User: The target here is a YbjN domain-containing protein from Mycobacterium parmense, and the sequence shown may be just one domain of it. The binder is a nanobody, a single antibody domain that grips mostly through three loops, CDR1 to CDR3.
Target sequence: MCAGLIERYMSTCGLRYVRGEHEGEYFGVASVRARRLHVHLELSASFGDVLIMHVTPACTFPVADRARLARFADAWNRQDHHVTAIVHDCSDARRIGICARRSGWIRDDLSLEEFASAADSTVADAIDLFAELISIIEIPSAAHPLLRDAG
Starting nanobody: QVQLQESGGGLVQAGGSLRLSCAASERSFKHYAMGWFRQGPGKEREFAAAISWDGDKTYYADSVKGRFTISRDNDKNTVYLQMNSLKPDDTAVYYCAARLFLDLEDPDEPSRYIYWGQGTQVTVSS

Folding the sequences together gives this model.
Amino acid sequence: MCAGLIERYMSTCGLRYVRGEHEGEYFGVASVRARRLHVHLELSASFGDVLIMHVTPACTFPVADRARLARFADAWNRQDHHVTAIVHDCSDARRIGICARRSGWIRDDLSLEEFASAADSTVADAIDLFAELISIIEIPSAAHPLLRDAG
Amino acid sequence: QVQLQESGGGLVQAGGSLRLSCAASERSFKHYAMGWFRQGPGKEREFAAAISWDGDKTYYADSVKGRFTISRDNDKNTVYLQMNSLKPDDTAVYYCAARLFLDLEDPDEPSRYIYWGQGTQVTVSS
Repeated sequence: MCAGLIERYMSTCGLRYVRGEHEGEYFGVASVRARRLHVHLELSASFGDVLIMHVTPACTFPVADRARLARFADAWNRQDHHVTAIVHDCSDARRIGICARRSGWIRDDLSLEEFASAADSTVADAIDLFAELISIIEIPSAAHPLLRDAG
Repeated sequence: QVQLQESGGGLVQAGGSLRLSCAASERSFKHYAMGWFRQGPGKEREFAAAISWDGDKTYYADSVKGRFTISRDNDKNTVYLQMNSLKPDDTAVYYCAARLFLDLEDPDEPSRYIYWGQGTQVTVSS
């Protein structure tokens, strides 16, 4: 059972989080260079714990950008990264989103360091993904806090 | 996997200088904040210095301020501690530590750092 390990990781990193609907599910917000990332962590209970992570910027895009986002995600996904870029629908049909996803097997006896290594690399690659995205797509900085340059 | 390896320790006369290095194995090193901690004989581990991911912010314990300088080279995945005007009280095992840079709160708190090297001994003789 790795749910306590996820809580230790999020607390150590200063991630504010809430528990989700089921055990092993967590939603957190990371503040990174005055940008916000939404982090979803979930343990699958089916096969000795698969960790699923989604990192999402605090912004969405007009649905008209779908083809451009899909080409960007395809290009990213052809490279050797820790995360997969996923273009997804939003509840507002006029909007479309993109997230970074990683999944992998974890052992019940992982140390905090071992767990953090996978989680940190996921967040780090997500930051790189979203930084590259901003260079390609014009986005009003005031409307998208994650994509606004803080520094 | 983030693995940290310190080097550059040794024996030095009081008033002398040493430069410690800490090499990191992680390709995303540029996203990590780094710290140096030390543990003297019979003492608790204490903060020495920390540096933000981009090098823009540095932090020092009062006991080393003005004598120690932390720096980093992200192209070499390496952080350095330049130690000048060494005193016998600086004798300790020096540990390199890393954390993901999620706004560098409490840079002097060891429990905020997840990844630790094995340490390098610095001995300052009188």
Where does the nanobody sit?

Advisor: On a surface built from two stretches of target helix (Tyr9 to Cys13 and Glu113 to Asp128), a strand (Ala30 to Val32) and nearby loops that include Arg33 and His82. It mixes a greasy groove (Cys13, Ala30, Val32, Val123, Ala124) with a rim of acids (Glu113, Asp120, Asp125, Asp128). CDR1 lies along the acidic end, and the long CDR3 fills the groove. Residues are numbered sequentially along each chain, not by an antibody scheme. Both the structures and the binding outcomes are computed, so however plausible they look, they are predictions, and whether any design really binds is unknown.

User: The first candidate changes the end of CDR3. Is binding to the target diminished in the Y115K variant?

Advisor: Yes, strongly diminished, by prediction, so the starting design remains the incumbent. The binder's Tyr115 lies against target Glu113, Ala116, Ser117 and Asp120, with hydrogen bonds to Asp120 and to the backbone of Ala116 and Ser117. With lysine, the model finds no placement it can trust, so there are no new contacts to compare. Lysine's charge could suit the acids, but it probably can't replace the broad aromatic ring.

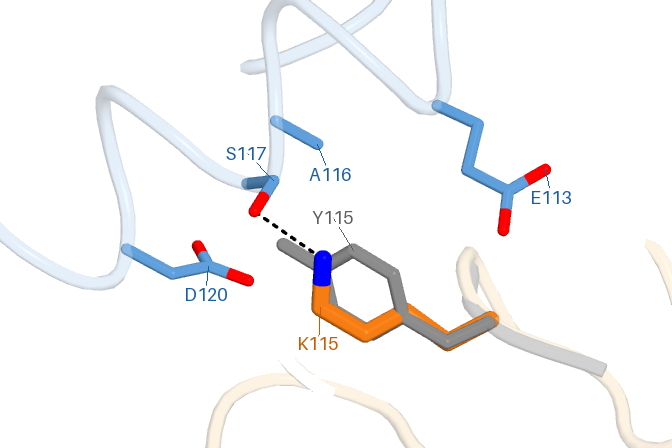
Y115K is shown with the old side chain in gray, the new one in orange and target residues Glu113, Ala116, Ser117 and Asp120 in blue. Dashes in these pictures mark polar contacts in a single prediction; a bond that most other predictions lack is treated as absent in the text.

User: Now the tip of CDR3. How does the L100P variant stack up against the incumbent on binding?

Advisor: Behind it, according to the model, so the swap is dropped. Leu100 of the binder packs against target Asp120 and Val123. Proline keeps Asp120 but trades Val123 for Cys13, and the binder's Tyr115 loses its packing on Ser117 and Asp120. Proline is smaller and stiffer than leucine, which may be why the loop settles less well.

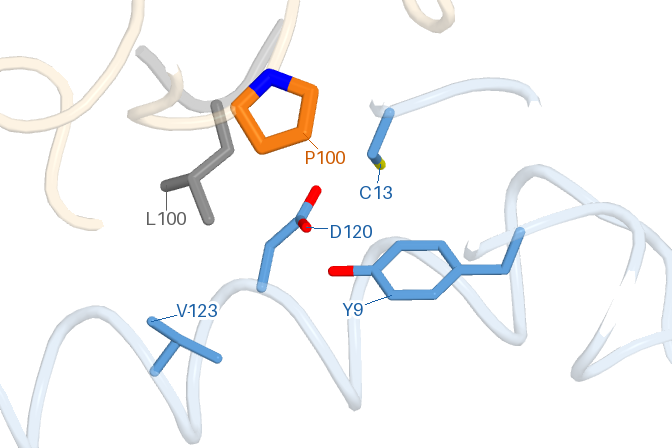
L100P is shown near target residues Tyr9, Cys13, Asp120 and Val123.

User: Quick sanity check on Y32R, in CDR1: gain, loss, or wash?

Advisor: A predicted loss, and the incumbent stands. Tyr32 rests on target Asp120. Arginine still rests there and adds a salt bridge, yet Tyr115 loses its packing on Ser117. The new charge pair apparently doesn't make up for the missing aromatic ring.

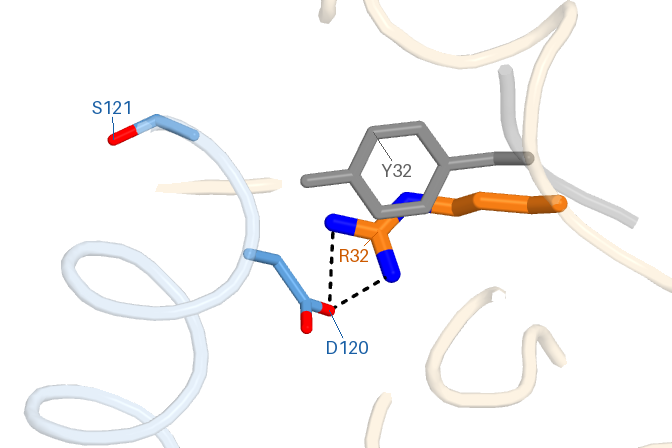
Y32R is shown beside target residues Asp120 and Ser121.

User: Next door in CDR1, would you expect H31L to destabilise the binder–target complex?

Advisor: Yes, the complex is likely destabilised, so His31 is kept. That histidine packs on target Ala124 and Ile127 and hydrogen-bonds to Asp128. Leucine holds on to Ala124 alone. It is greasy enough for the helix but has no polar group to offer Asp128, a likely part of the cost.

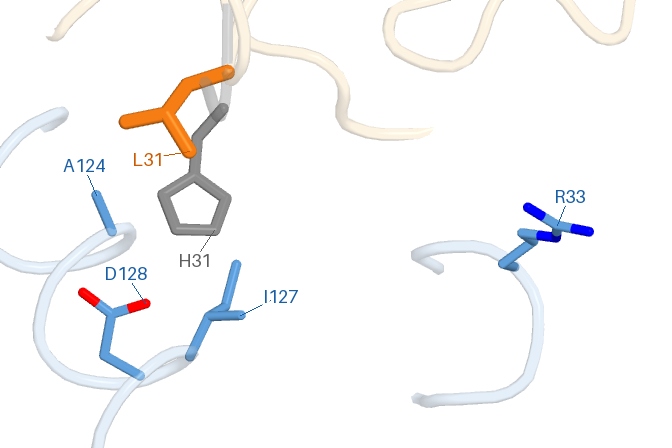
H31L is shown near target residues Arg33, Ala124, Ile127 and Asp128.

User: Back to CDR3, at a small residue near the target's Thr12. Is the S111Y variant worse at binding the target than the incumbent?

Advisor: No, it is predicted to be better, and it becomes the new incumbent. The contacts don't explain why: serine only grazes Thr12, and so does tyrosine. The larger side chain might help the loop hold its shape, but nothing in the interface shows that.

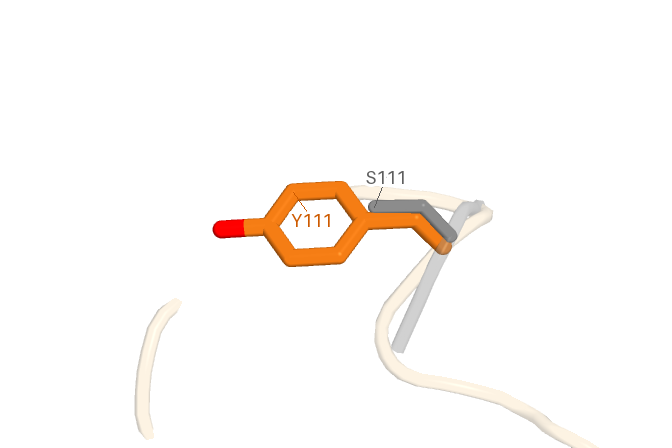
S111Y is shown, with no target residue close enough to be drawn.

User: With Tyr111 in place, the next candidate returns to CDR1. Is binding impaired by H31D?

Advisor: Yes, severely impaired in the predictions, and the swap is not kept. Histidine packs on target Ala124, Ile127 and Asp128 and hydrogen-bonds to Asp128. Aspartate puts a negative charge close to that same acid, and the two should repel. The binder's Arg27 also loses its bonds to His82 and Asp125, though Leu102 picks up packing on Ala30.

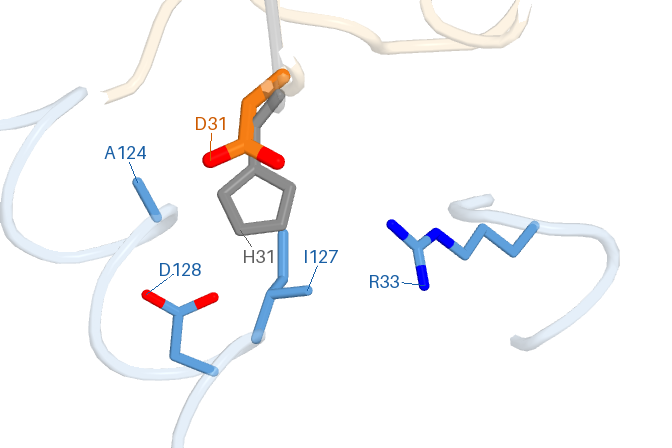
H31D is shown near target residues Arg33, Ala124, Ile127 and Asp128.

User: This one removes only a hydroxyl. Is binding to the target diminished in the Y32F variant?

Advisor: No, it is essentially undiminished by prediction; with no gain, Tyr32 stays. In the current model the tyrosine lightly touches target Asp120 and Ser121, and phenylalanine lightly touches Asp120. The ring is retained, so the hydroxyl seems to matter little.

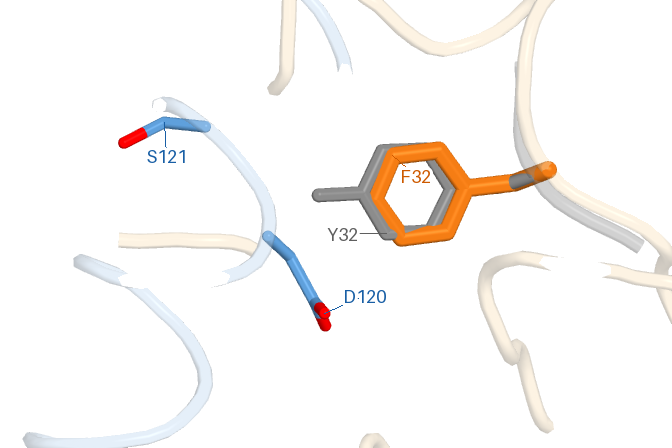
Y32F is shown beside target residues Asp120 and Ser121.

User: Arginine was tried at this position before Tyr111 came in. How does the Y32R variant stack up against the incumbent now?

Advisor: Far behind it, by prediction, so Tyr32 stays again. Arginine once more packs on target Asp120 and forms a salt bridge with it, where tyrosine makes only light contact. More visible contact does not mean a better computed result here; losing the aromatic ring again looks like the likelier cost.

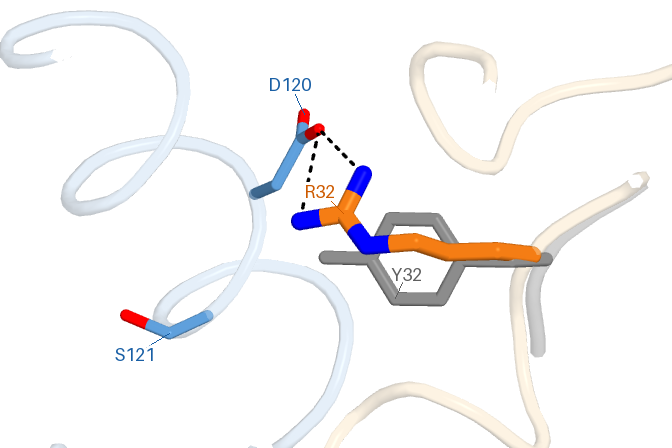
Y32R, on the newer incumbent, is shown beside target residues Asp120 and Ser121.

User: Quick sanity check on Y111W, one large aromatic for another: gain, loss, or wash?

Advisor: A wash, as modelled, so Tyr111 stays. Both side chains only graze target Thr12. The neighbouring Arg112 gains a hydrogen bond from its side chain to Thr12's backbone, without a predicted benefit overall. With so little contact, swapping one big ring for another probably changes little.

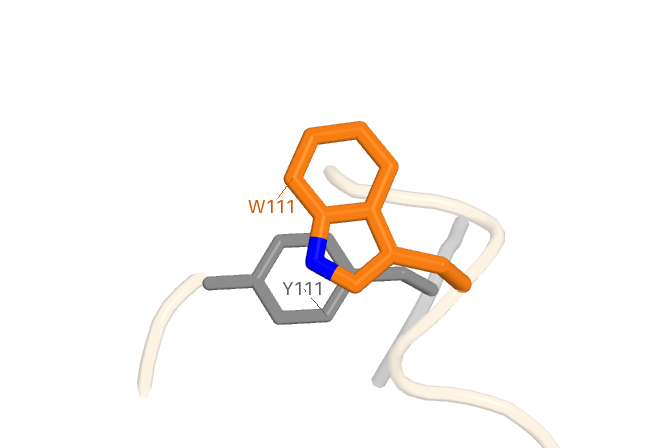
Y111W is shown, with no target residue close enough to be drawn.

User: Glu105 sits in the middle of CDR3. Would you expect E105I to destabilise the complex?

Advisor: No, the complex is likely stabilised, and E105I joins Tyr111 in the incumbent. Neither side chain holds a steady contact with the target. Elsewhere, Leu102 gains packing on Gly14, and Arg112 gains a hydrogen bond to Thr12's backbone. Those changes accompany the gain, but don't show how isoleucine would cause it.

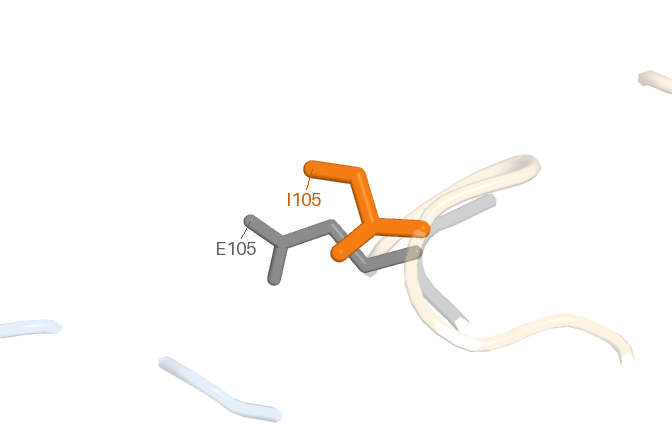
E105I is shown, with no target residue close enough to be drawn.

User: Now the greasy groove. Is the F101M variant worse at binding the target than the incumbent?

Advisor: Yes, it is predicted to be worse, so Phe101 stays. The phenylalanine packs on target Cys13, Leu15, Ala30, Val32 and Val123. Methionine only brushes Val32 and Arg33, while Leu102 swaps Gly14 for Leu15. Methionine is greasy too, but its slim chain probably fills the groove less well than a ring.

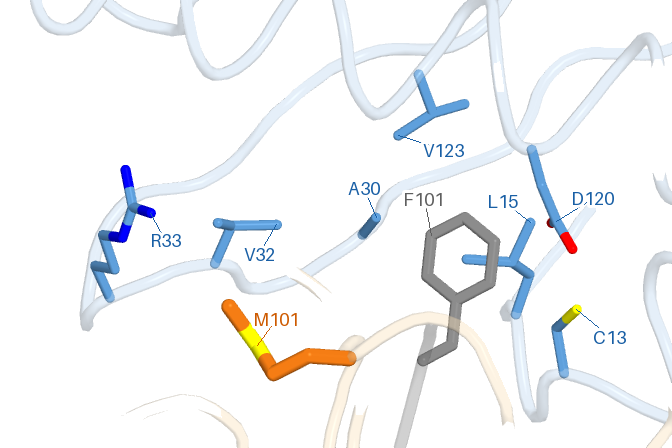
F101M is shown near target residues Cys13, Leu15, Ala30, Val32, Arg33, Asp120 and Val123.

User: Is binding impaired by Y32N?

Advisor: Yes, badly impaired by prediction, and the incumbent is unchanged. Asparagine loses the light touch on target Asp120 and Ser121 and makes no steady contact of its own, while Leu102 loses Gly14. Asparagine is polar but small and has no ring, which is the likely problem.

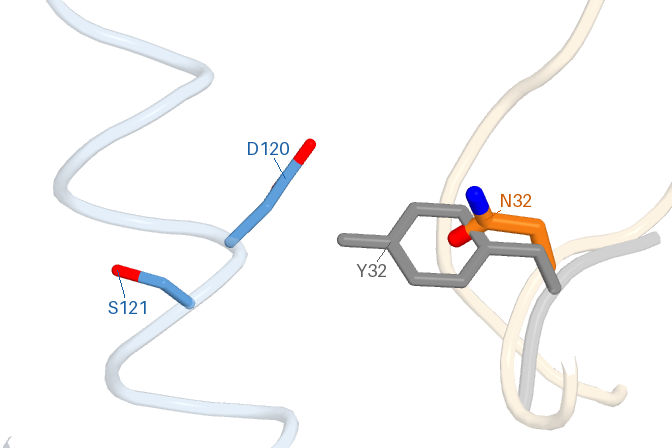
Y32N is shown beside target residues Asp120 and Ser121.

User: A subtler trim at the CDR3 tip: is binding to the target diminished in the L100V variant?

Advisor: Yes, greatly diminished in the model, so Leu100 stays. Like proline before it, valine keeps target Asp120 but exchanges Val123 for Cys13. Phe101 moves too, leaving Cys13, Leu15 and Ala30 for Ala124 and Ile127. Valine is shorter than leucine and perhaps can't hold the loop's original seat.

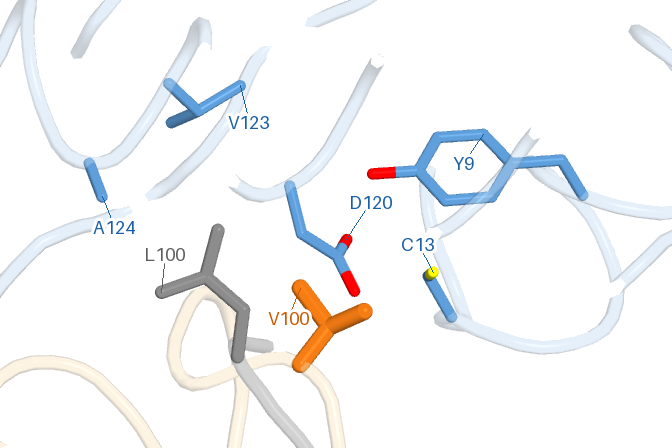
L100V is shown near target residues Tyr9, Cys13, Asp120, Val123 and Ala124.

User: Here a charge replaces the ring in the groove. How does the F101D variant stack up against the incumbent?

Advisor: Ahead of it, by prediction, and it becomes the incumbent. Aspartate gives up all of phenylalanine's packing. Its backbone hydrogen-bonds to target Arg33, and Leu102 moves from Gly14 to pack on Leu15 and Val32. A negative charge near Arg33 may also help, though the model shows no salt bridge.

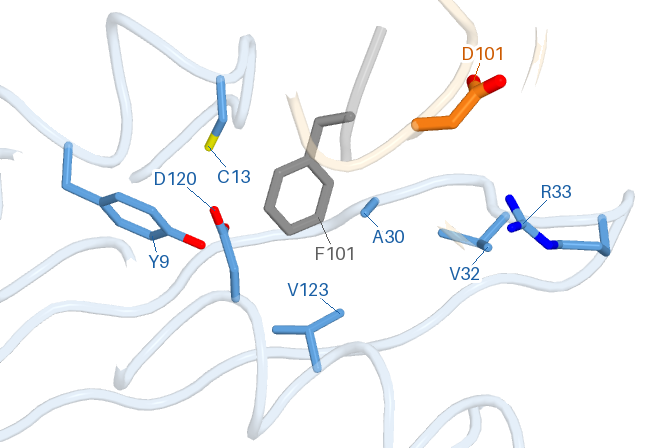
F101D is shown near target residues Tyr9, Cys13, Ala30, Val32, Arg33, Asp120 and Val123.

User: Quick sanity check on H31Q: gain, loss, or wash?

Advisor: A large predicted loss, so His31 survives. It now hydrogen-bonds to target Arg33 and Asp128 and packs on Ala124, Ile127 and Asp128. Glutamine only packs on Arg33 and Ile127, and the whole pose shifts: Lys30 loses its salt bridge with Asp128, and Arg27 its bonds to Asp80 and His82. Gln1 and Ser28 gain bonds to Asp128, apparently without making up for it. Being polar is evidently not enough to replace histidine.

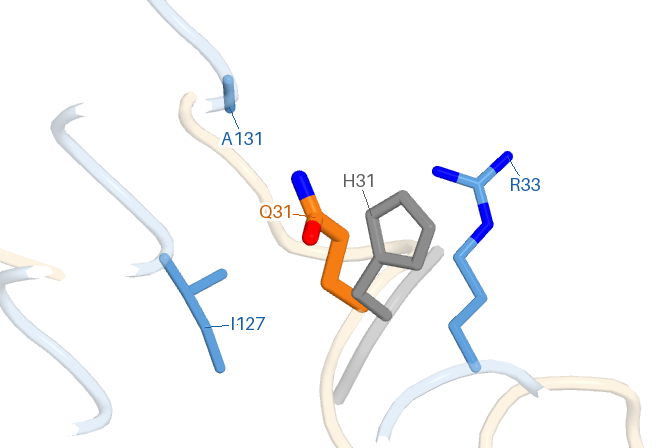
H31Q is shown with the old binder laid onto the new pose, near target residues Arg33, Ile127 and Ala131.

User: Would you expect Y111R to destabilise the complex?

Advisor: No, its stability likely stays about the same, so Tyr111 is kept. Arginine grazes target Thr12 just as tyrosine does. With so little contact, the added charge probably has nothing close to act on.

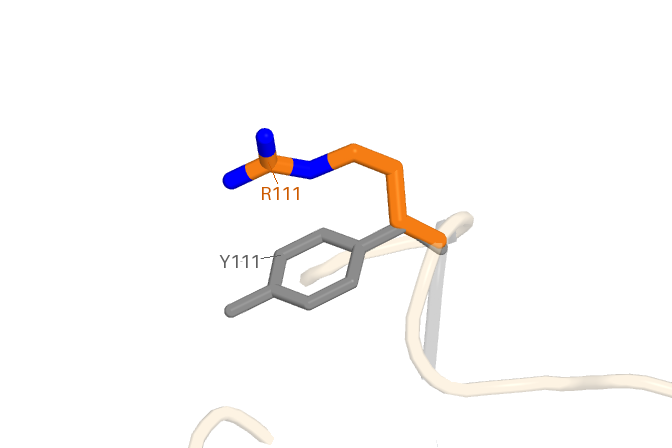
Y111R is shown, with no target residue close enough to be drawn.

User: And at the start of CDR1, is the R27Y variant worse at binding the target than the incumbent?

Advisor: No, it is roughly equivalent by prediction, so Arg27 stays. Arginine packs on target His82 and hydrogen-bonds to it and to Asp80's backbone. Tyrosine keeps both His82 contacts and trades Asp80 for a hydrogen bond to Asp125. Both side chains can stack and hydrogen-bond, which may be why they come out level.

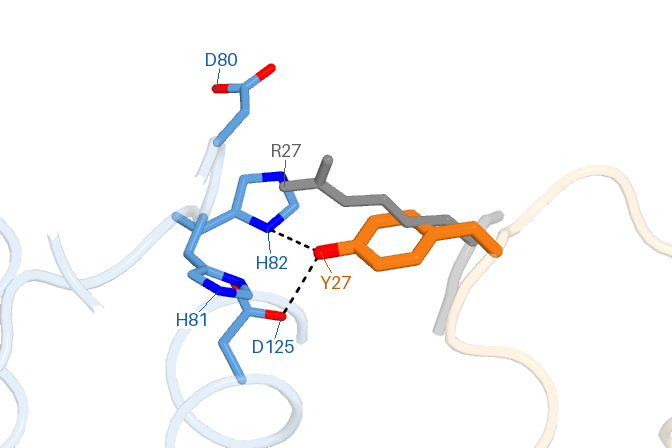
R27Y is shown near target residues Asp80, His81, His82 and Asp125.

User: Which design comes out best overall?

Advisor: The incumbent carrying S111Y, E105I and F101D, which is predicted to bind far better than the starting design.
Final nanobody: QVQLQESGGGLVQAGGSLRLSCAASERSFKHYAMGWFRQGPGKEREFAAAISWDGDKTYYADSVKGRFTISRDNDKNTVYLQMNSLKPDDTAVYYCAARLDLDLIDPDEPYRYIYWGQGTQVTVSS

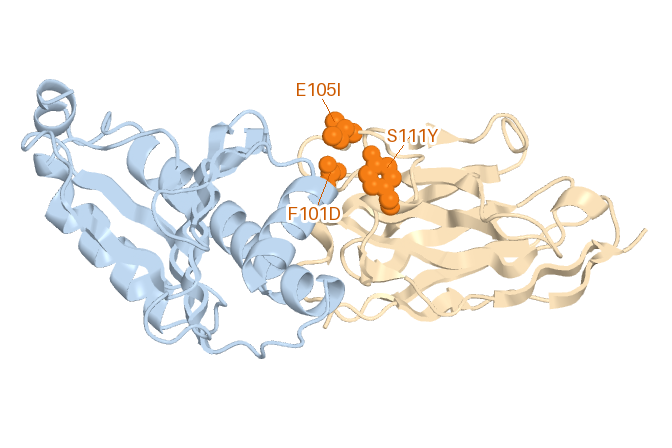
The whole final complex is shown with the target in pale blue, the binder in pale orange and the side chains that differ from the start as orange spheres.

User: So what does this target want from a binder?

Advisor: The predictions favor an aromatic at 32, facing Asp120: tyrosine and phenylalanine are level, while arginine and asparagine fall behind. They favor histidine at 31, which both packs on the helix and bonds to Asp128; leucine, glutamine and especially a repelling aspartate all lose. Leucine suits 100, and the shorter valine and rigid proline both lose Val123. At 115, tyrosine looks important, though lysine is the only alternative tried.

Position 101 is less tidy. Phenylalanine beats methionine, yet aspartate beats phenylalanine, so filling the groove is not the only route, and an acid near Arg33 is worth considering. Position 27 accepts arginine or tyrosine against His82. At 111, tyrosine, tryptophan and arginine are level, and tyrosine beats serine, so size may count for more than chemistry. Isoleucine is favored over glutamate at 105, for reasons the contacts leave open.

Lys30 (paired with Asp128), Trp53 (on Arg33), Arg112 (bonded to the backbone of Ser11 and Thr12) and Ile114 (on Thr12, Glu113 and Ala116) also carry the modelled interface, but were never varied, so their importance is only inferred. What to avoid is acid beside Asp128, trimming Leu100, and trusting a new salt bridge to make up for a lost ring.